# Exploring a nanobody's interface with an AraC/XylS-type domain

The target is an HTH araC/xylS-type domain-containing protein from an Opitutae bacterium: MVGIIGTVRPYGDGELKWERDDEIGRAVSFIRKNFRKELAIADLIKVSRLNHRKLHRGFVELFGVAPMQFITRTRIEAACDDLLTTSKKLSDIAKENGFYDQSSFTQHFRRQMGITPLKYRKQKGFNYLNYFI

The starting binder was a 116-residue nanobody: EVQLVESGGGLVQAGGSLRLFCAASGFNIIGYSMAWLRQAPGKRREWVALIRFFGITRYADSVKDRFTISRDNAKNTVSLQMNSLKPEDTAIYFCARVFPDKIDLWGQGTQVTVSS

Folding the sequences together gives this model.
Amino acid sequence: MVGIIGTVRPYGDGELKWERDDEIGRAVSFIRKNFRKELAIADLIKVSRLNHRKLHRGFVELFGVAPMQFITRTRIEAACDDLLTTSKKLSDIAKENGFYDQSSFTQHFRRQMGITPLKYRKQKGFNYLNYFI
Amino acid sequence: EVQLVESGGGLVQAGGSLRLFCAASGFNIIGYSMAWLRQAPGKRREWVALIRFFGITRYADSVKDRFTISRDNAKNTVSLQMNSLKPEDTAIYFCARVFPDKIDLWGQGTQVTVSS
Repeated sequence: MVGIIGTVRPYGDGELKWERDDEIGRAVSFIRKNFRKELAIADLIKVSRLNHRKLHRGFVELFGVAPMQFITRTRIEAACDDLLTTSKKLSDIAKENGFYDQSSFTQHFRRQMGITPLKYRKQKGFNYLNYFI
Repeated sequence: EVQLVESGGGLVQAGGSLRLFCAASGFNIIGYSMAWLRQAPGKRREWVALIRFFGITRYADSVKDRFTISRDNAKNTVSLQMNSLKPEDTAIYFCARVFPDKIDLWGQGTQVTVSS
């Protein structure tokens, strides 16, 4: 059973008008579609038609992080999913989620999560994040 | 003020359905992963469902195929459709903002009671 009833619209089946029409929205849509690939600030500048300063300000105002931090956060979230649901090697997870190499991936992961990707996988995620009280 | 407010809880008979809603204010959910958690009497709070910024959903095994998480970015809301409810689903249900797997904002919770 797929668990989705016909009245439910999962995110990602349709883009918001904001994601098409707004400058920051276009950058967000581009990141959502492309975060696993090589991405540069220049790509976001192109799709948003903002200069670097306005792009940065918009991301900080809306999301509390700089654009490259937003991309990294997205990649870490996707890597968490891969760590928990697959047996892929850490080097493959890093590459497939847009990190330069395993070392860079591990460094960013530890910064964001407080533990290594291997430990995160071993403990099955939940115990590390104190979701339970 | 940044907050999450749950609604839609109540009393329902076993086998029934209920839909919970979570309204976010003071921030835009489009850039965040969002989750539902629950706490039954005398038990630890447990993860129920997660919806990622980029669209992937995940469910606890105990609710898989019965519960569906969704988001409406235009209304700034997250919902949880709960079907085939069981007495063991009785709990306070909490909406949460997640990044990357840390919760940095909780709602107050809504009570769901499933009677036999």

Residues are numbered sequentially along each chain, not by an antibody scheme. The site lay mostly on the target's helices, where hydrophobic Val28, Phe70 and Ala78 sat alongside charged Arg73, Glu77 and Asp81. All three of the nanobody's binding loops, CDR1 to CDR3, reached it.

All structures and outcomes here were computed, and none was measured. Each variant was made from and compared with the baseline, the best design up to that point.

## 1. Phe54 to Met

The binder's Phe54, in CDR2, rested against the target's Phe35, Glu77 and Ala78. With Met, the nanobody was predicted to bind worse. It shifted, and Met54 instead touched the target's Thr74 and made a backbone hydrogen bond to Arg32. A flexible chain probably replaced the flat ring poorly.

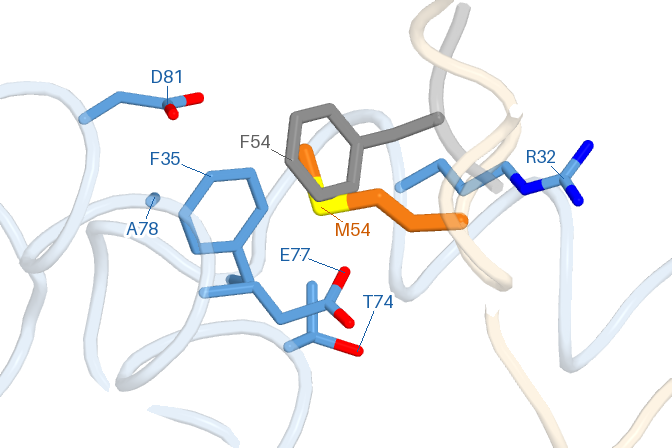
Phe54 to Met near the target's Phe35, Glu77 and Ala78, with the old side chain gray, the new one orange and target residues blue. Each close-up shows one of several predicted models, with close polar atoms joined by dashes; only those that persist from model to model count as bonds in the text.

## 2. Gly31 to Met

In CDR1, the binder's Gly31 only grazed the target's Phe63 and Phe70. The Met variant came out far behind in the prediction. It had no reliable pose, perhaps because a side chain was hard to accommodate here.

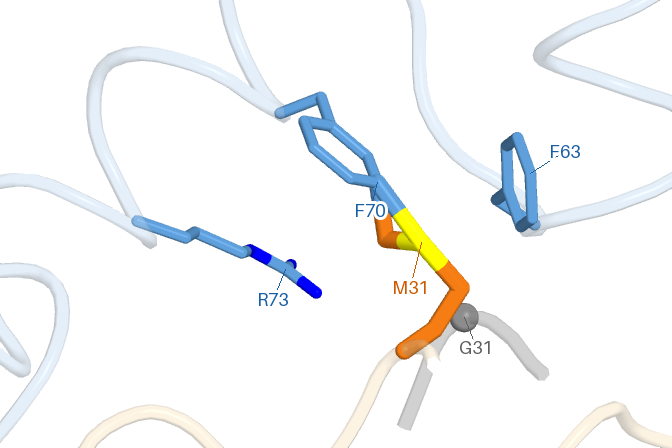
Gly31 to Met, with the target's Phe63, Phe70 and Arg73.

## 3. Phe54 to Val and Gly55 to Leu

Next to the binder's Phe54, Gly55 made no consistent target contact. Changing both gave a poorer predicted binder. Val54 kept the target's Phe35 but lost Glu77 and Ala78, while Leu55 merely brushed Arg32. The smaller residue at 54 may have been responsible, though the two mutations were not separated.

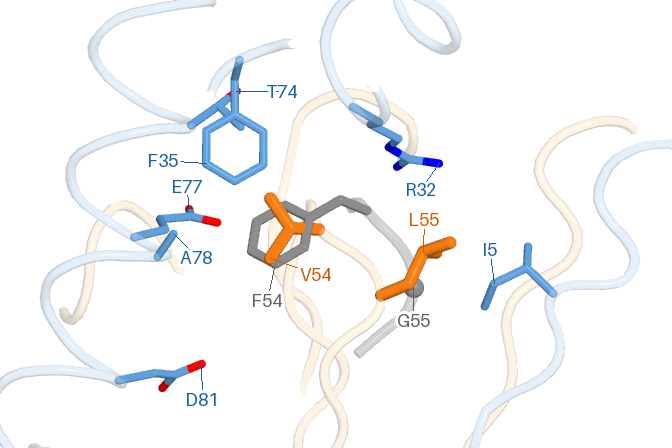
Phe54 to Val and Gly55 to Leu, with the target's Arg32, Phe35, Glu77 and Ala78.

## 4. Asn28 to Pro

The binder's Asn28, in CDR1, had no regular partner on the target. Proline was predicted to bind better, and this variant became the baseline. In a shifted pose, Pro28 lay against the target's Trp18 and Leu62, and the binder's Trp47 reached the target's Tyr128. The nonpolar ring plausibly helped by covering a hydrophobic patch.

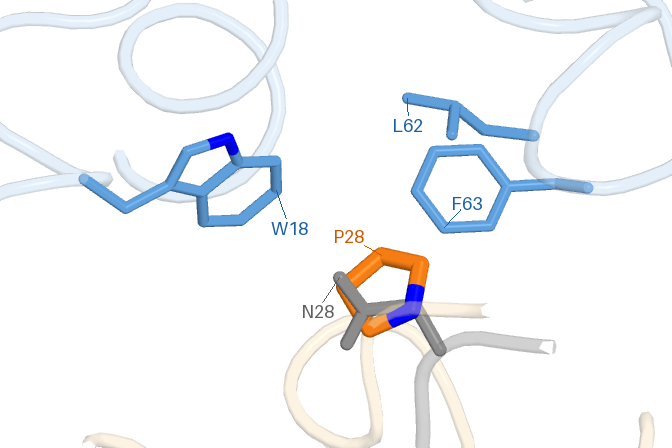
Asn28 to Pro, with the target's Trp18, Leu62 and Phe63.

## 5. Pro28 to Met and Ser33 to Pro

This variant replaced the binder's newly placed Pro28 and also Ser33, which hydrogen-bonded to the target's Glu77. It was far inferior by the score and yielded no dependable pose. Proline lacks serine's hydroxyl and restricts the backbone, but either mutation could have done the damage.

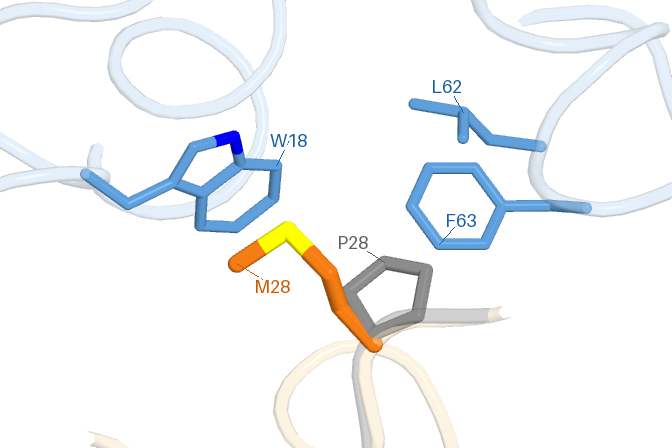
Pro28 to Met by the target's Trp18, Leu62 and Phe63, with the variant laid onto the baseline's pose.

## 6. Tyr32 to Pro and Phe99 to Tyr

The binder's Tyr32 (CDR1) touched the target's Phe63 and hydrogen-bonded to the Leu62 backbone. Its Phe99 (CDR3) lay against the target's Val65, Phe70 and Arg73. The pair of mutations came out behind in the prediction. Pro32 made no lasting contact and Tyr99 retained only Arg73, so lost packing at either position may have mattered.

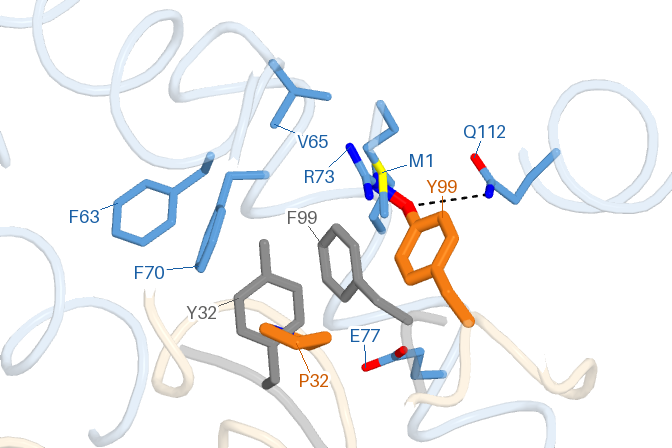
Tyr32 to Pro and Phe99 to Tyr, with the target's Phe63, Val65, Phe70 and Arg73.

## 7. Arg52 to Thr and Asp101 to Leu

The binder's Arg52 (CDR2) formed salt bridges with the target's Glu77 and Asp81. Its Asp101 (CDR3) touched the target's Met113 and hydrogen-bonded to Tyr120. The variant was predicted to bind much worse. Thr52 scarcely reached Glu77, while Leu101 settled against the target's Cys80, Met113, Tyr128 and Phe132. That new packing apparently did not make up for what the two mutations removed.

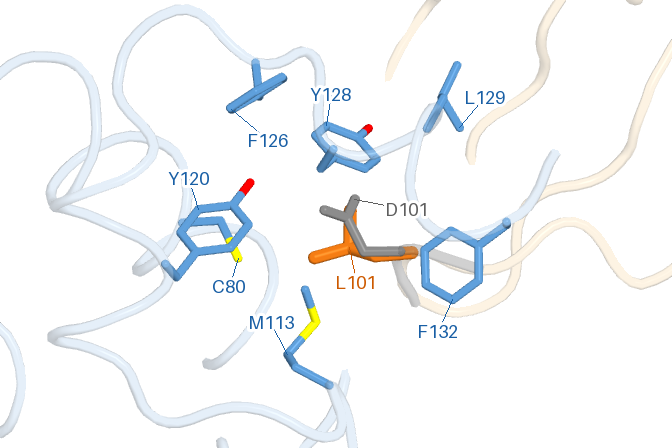
Asp101 to Leu, with the target's Cys80, Met113, Tyr120, Tyr128 and Phe132.

## 8. Gly31 to Gln

The binder's Gly31 now lightly touched the target's Val28, Phe63 and Phe70. Glutamine made a poorer predicted binder. Gln31 met the target's Phe63 and formed a backbone hydrogen bond to Arg73, but the pose moved and the binder's Tyr32 lost its hold on Leu62 and Phe63. As with Met, a long side chain seemed to disturb the loop's fit.

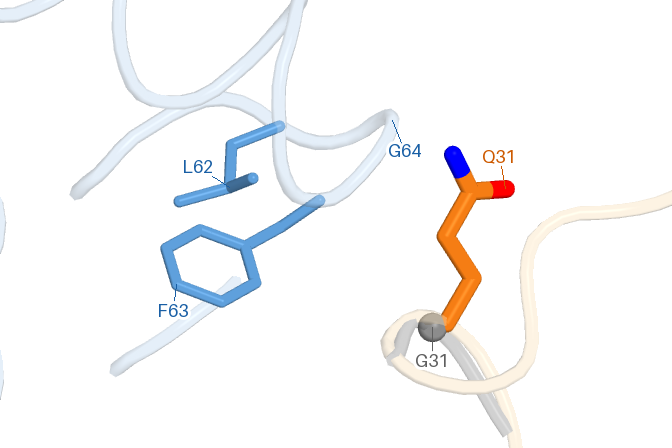
Gly31 to Gln near the target's Leu62, Phe63 and Gly64, with the old binder laid onto the new pose.

## 9. Leu50 to Arg and Gly55 to Thr

In the binder's CDR2, Leu50 had no steady contact and Gly55 just skimmed the target's Arg9. This variant fell far behind in the prediction. No trustworthy pose emerged, so contacts could not explain the result or assign it to either mutation.

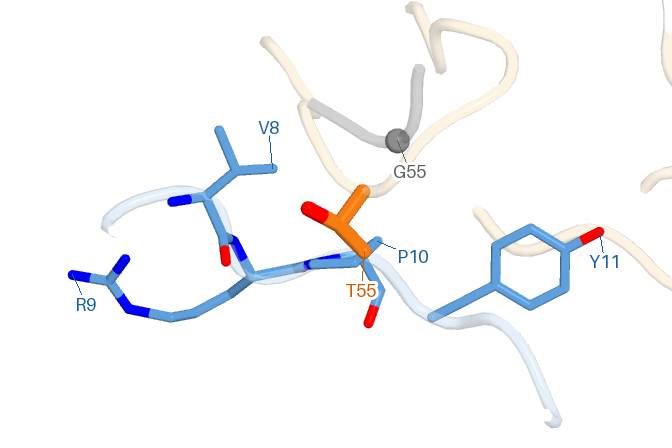
Gly55 to Thr near the target's Val8, Arg9 and Pro10, with the variant laid onto the baseline's pose.

## 10. Arg52 to Tyr

The binder's Arg52 still paired with the target's acidic Glu77 and Asp81. With Tyr, the nanobody was predicted to bind much better, making this the new baseline. Tyr52 lay against both residues and hydrogen-bonded to Asp81. Acidic side chains have nonpolar stems, and covering them with a rigid ring may have been worth more than the salt bridges.

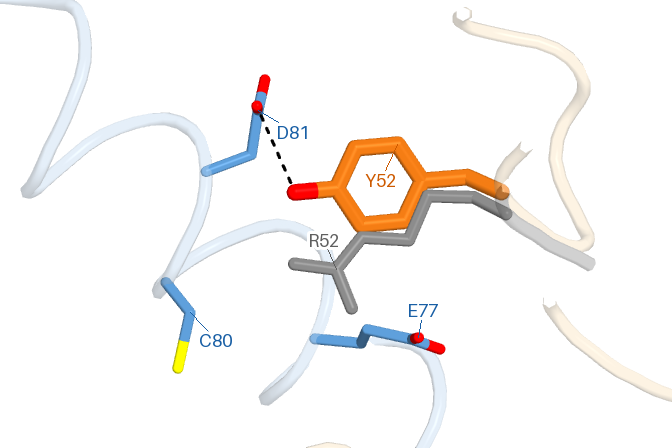
Arg52 to Tyr, with the target's Glu77, Cys80 and Asp81.

## 11. Ser33 to Lys and Ile103 to Pro

The binder's Ser33 hydrogen-bonded to the target's Glu77, and its Ile103 (CDR3) touched the target's Phe132. The result was a much poorer predicted binder. Pro103 kept its contact, but Lys33 hardly met Glu77 despite their opposite charges, and the binder's Pro100 also lost Glu77. Lysine may have been too long, although Pro103 could also have distorted CDR3.

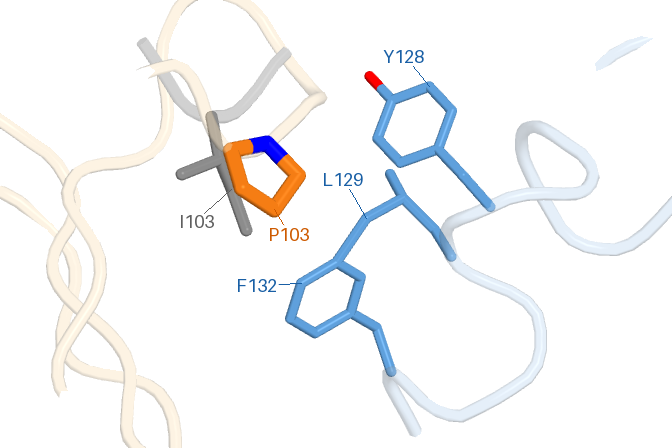
Ile103 to Pro, with the target's Tyr128, Leu129 and Phe132.

## 12. Val98 to Leu

The binder's Val98, in CDR3, made only glancing contact with the target's Glu77. The Leu variant was far inferior by the score. Leu98 touched Glu77 just as faintly, while the pose shifted and the binder's Ile103 left the target's Phe132. The contacts did not explain so large a drop.

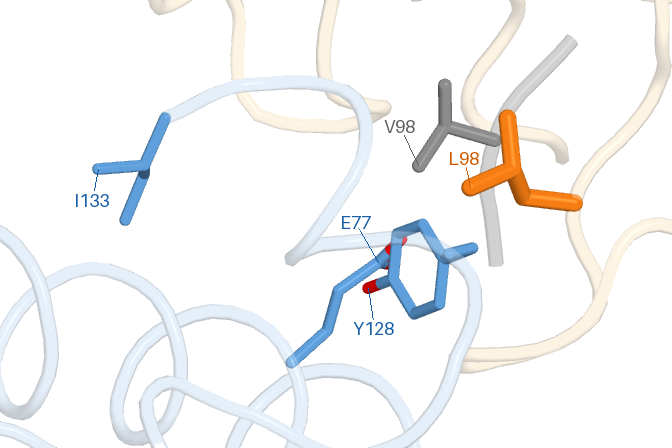
Val98 to Leu, with the target's Glu77, Tyr128 and Ile133.

## 13. Pro100 to Ser

In CDR3, the binder's Pro100 nestled against the target's Arg73, Ile76 and Glu77. Serine was predicted to bind worse. It kept Arg73 and gained a backbone hydrogen bond to Glu77, but lost Ile76. Proline's nonpolar ring and stiffness probably suited this helix surface better.

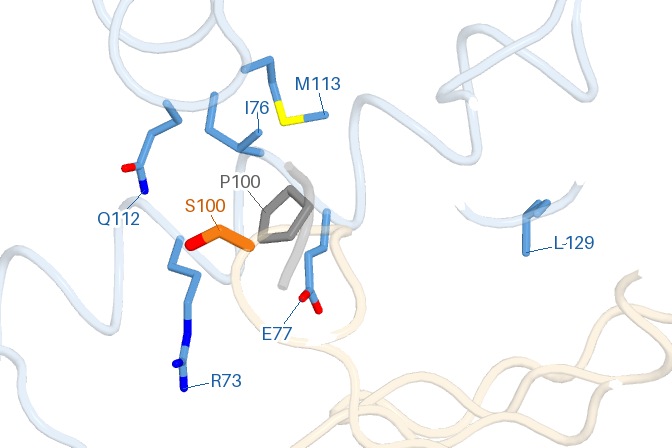
Pro100 to Ser, with the target's Arg73, Ile76 and Glu77.

## 14. Leu50 to Phe

The binder's Leu50 still had no consistent target partner. The Phe variant came out behind in the prediction. Phe50 reached the target's Phe132 and the pose moved, but the contacts offered no clear reason for the decline.

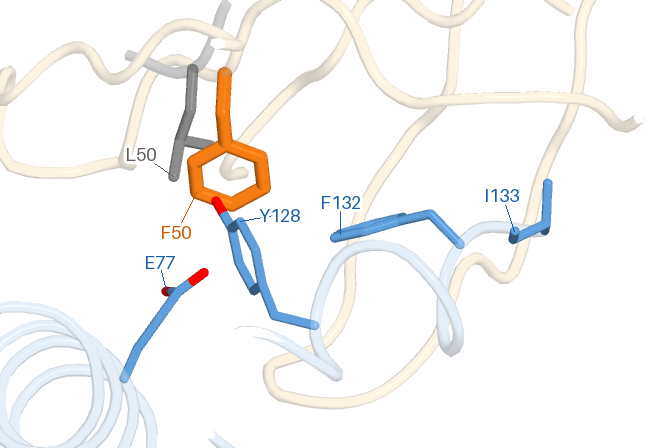
Leu50 to Phe, with the target's Glu77, Tyr128 and Phe132.

## 15. Pro28 to Gln and Ile30 to Asp

In the binder's CDR1, Pro28 now touched the target's Leu62 and Phe63, and Ile30 touched the target's Val28. The variant was superior by the score and became the baseline. Gln28 reached the target's Ile4, while Asp30 formed a salt bridge with Arg20 and a backbone hydrogen bond to Arg32. Matching these basic residues with an acid was a plausible benefit, but neither mutation was tested alone.

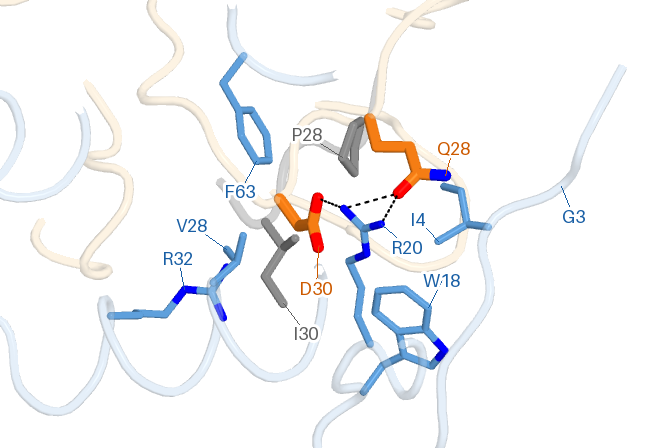
Pro28 to Gln and Ile30 to Asp, with the target's Ile4, Arg20, Val28 and Arg32.

## 16. Phe54 to Leu

The binder's Phe54 sat among the target's Phe35, Thr74, Glu77 and Ala78. Leucine gave a much poorer predicted binder. Leu54 kept these partners and added Arg32, but the pose shifted. The binder's Tyr52 lost the target's Asp81, and its Tyr32 lost the hydrogen bond to Leu62. The ring at 54 may have helped seat the whole nanobody.

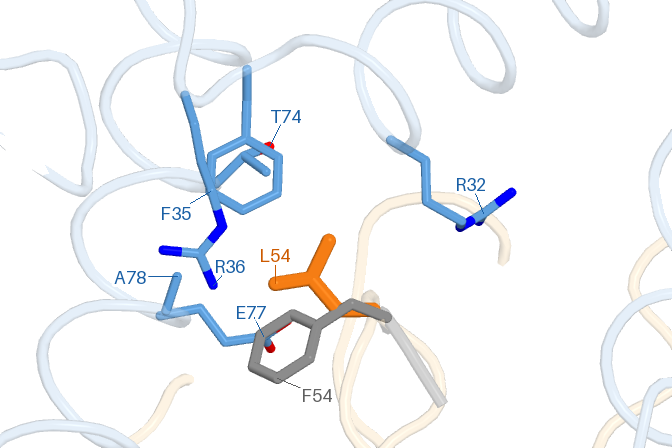
Phe54 to Leu, with the target's Arg32, Phe35, Thr74, Glu77 and Ala78.

## 17. Tyr52 to Phe

The binder's Tyr52 covered the target's Glu77 and Asp81, hydrogen-bonding to the latter. The Phe variant came out about level in the prediction, so Tyr stayed. Phe52 kept the packing without the hydrogen bond, suggesting that the ring mattered more than the hydroxyl.

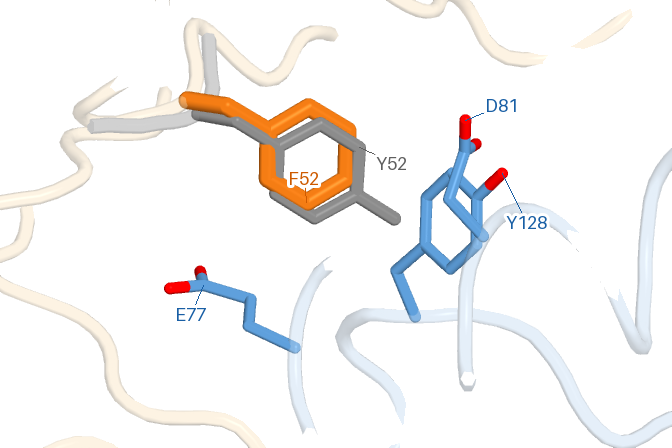
Tyr52 to Phe, with the target's Glu77, Asp81 and Tyr128.

## 18. Phe54 to Gln

The binder's Phe54, still against the target's Phe35, Thr74, Glu77 and Ala78, was changed to Gln. This variant was predicted to bind far worse and had no convincing pose. A flexible, polar side chain presumably supplied neither the ring's shape nor its hydrophobic surface.

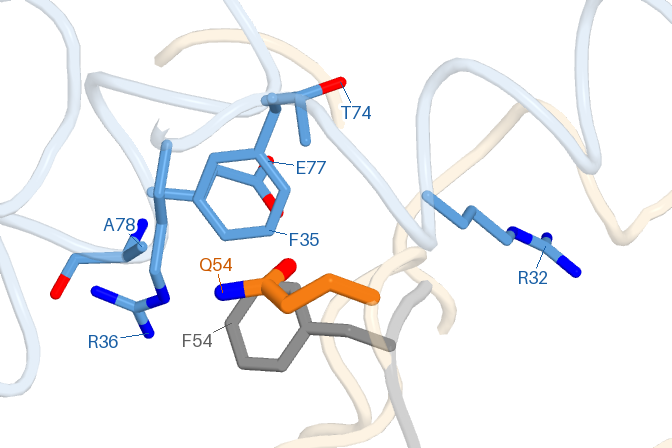
Phe54 to Gln, with the target's Phe35, Thr74, Glu77 and Ala78.

## What the target wants from a binder

The best design was variant 15, carrying Asn28 to Gln, Ile30 to Asp and Arg52 to Tyr: EVQLVESGGGLVQAGGSLRLFCAASGFQIDGYSMAWLRQAPGKRREWVALIYFFGITRYADSVKDRFTISRDNAKNTVSLQMNSLKPEDTAIYFCARVFPDKIDLWGQGTQVTVSS

It was predicted to bind far better than the starting nanobody, and its interface was modelled with confidence.

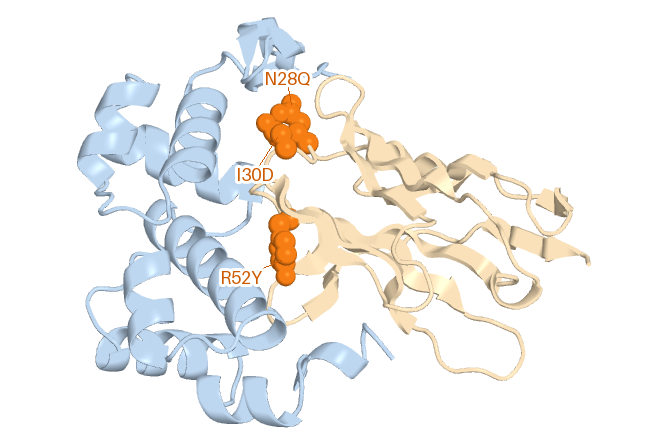
The whole final complex, with the target pale blue, the binder pale orange and the side chains that differ from the start as orange spheres.

The predictions favored an aromatic CDR2. Binder position 52 did best with Tyr or Phe over the target's Glu77 and Asp81, and position 54 with Phe beside the target's Phe35 and Ala78. The binder's Phe53, against the target's Val28 and Phe70, and its Arg58, paired with Asp81, also carried the interface but were never varied.

In CDR1, the predictions favored Gly31, along with Gln28 and Asp30 as a pair, the acid facing the target's Arg20. In CDR3 they favored Val98 and the compact Pro100 against the target's Arg73, Ile76 and Glu77. The binder's Tyr32, Ser33, Phe99, Asp101 and Ile103 also seemed worth keeping, though they were changed only in pairs.

The changes to avoid, by these predictions, were non-aromatic residues at binder position 54, long side chains at 31 and added bulk at 50 or 98. A new contact was no guarantee of improvement, particularly when the pose shifted and other contacts were lost.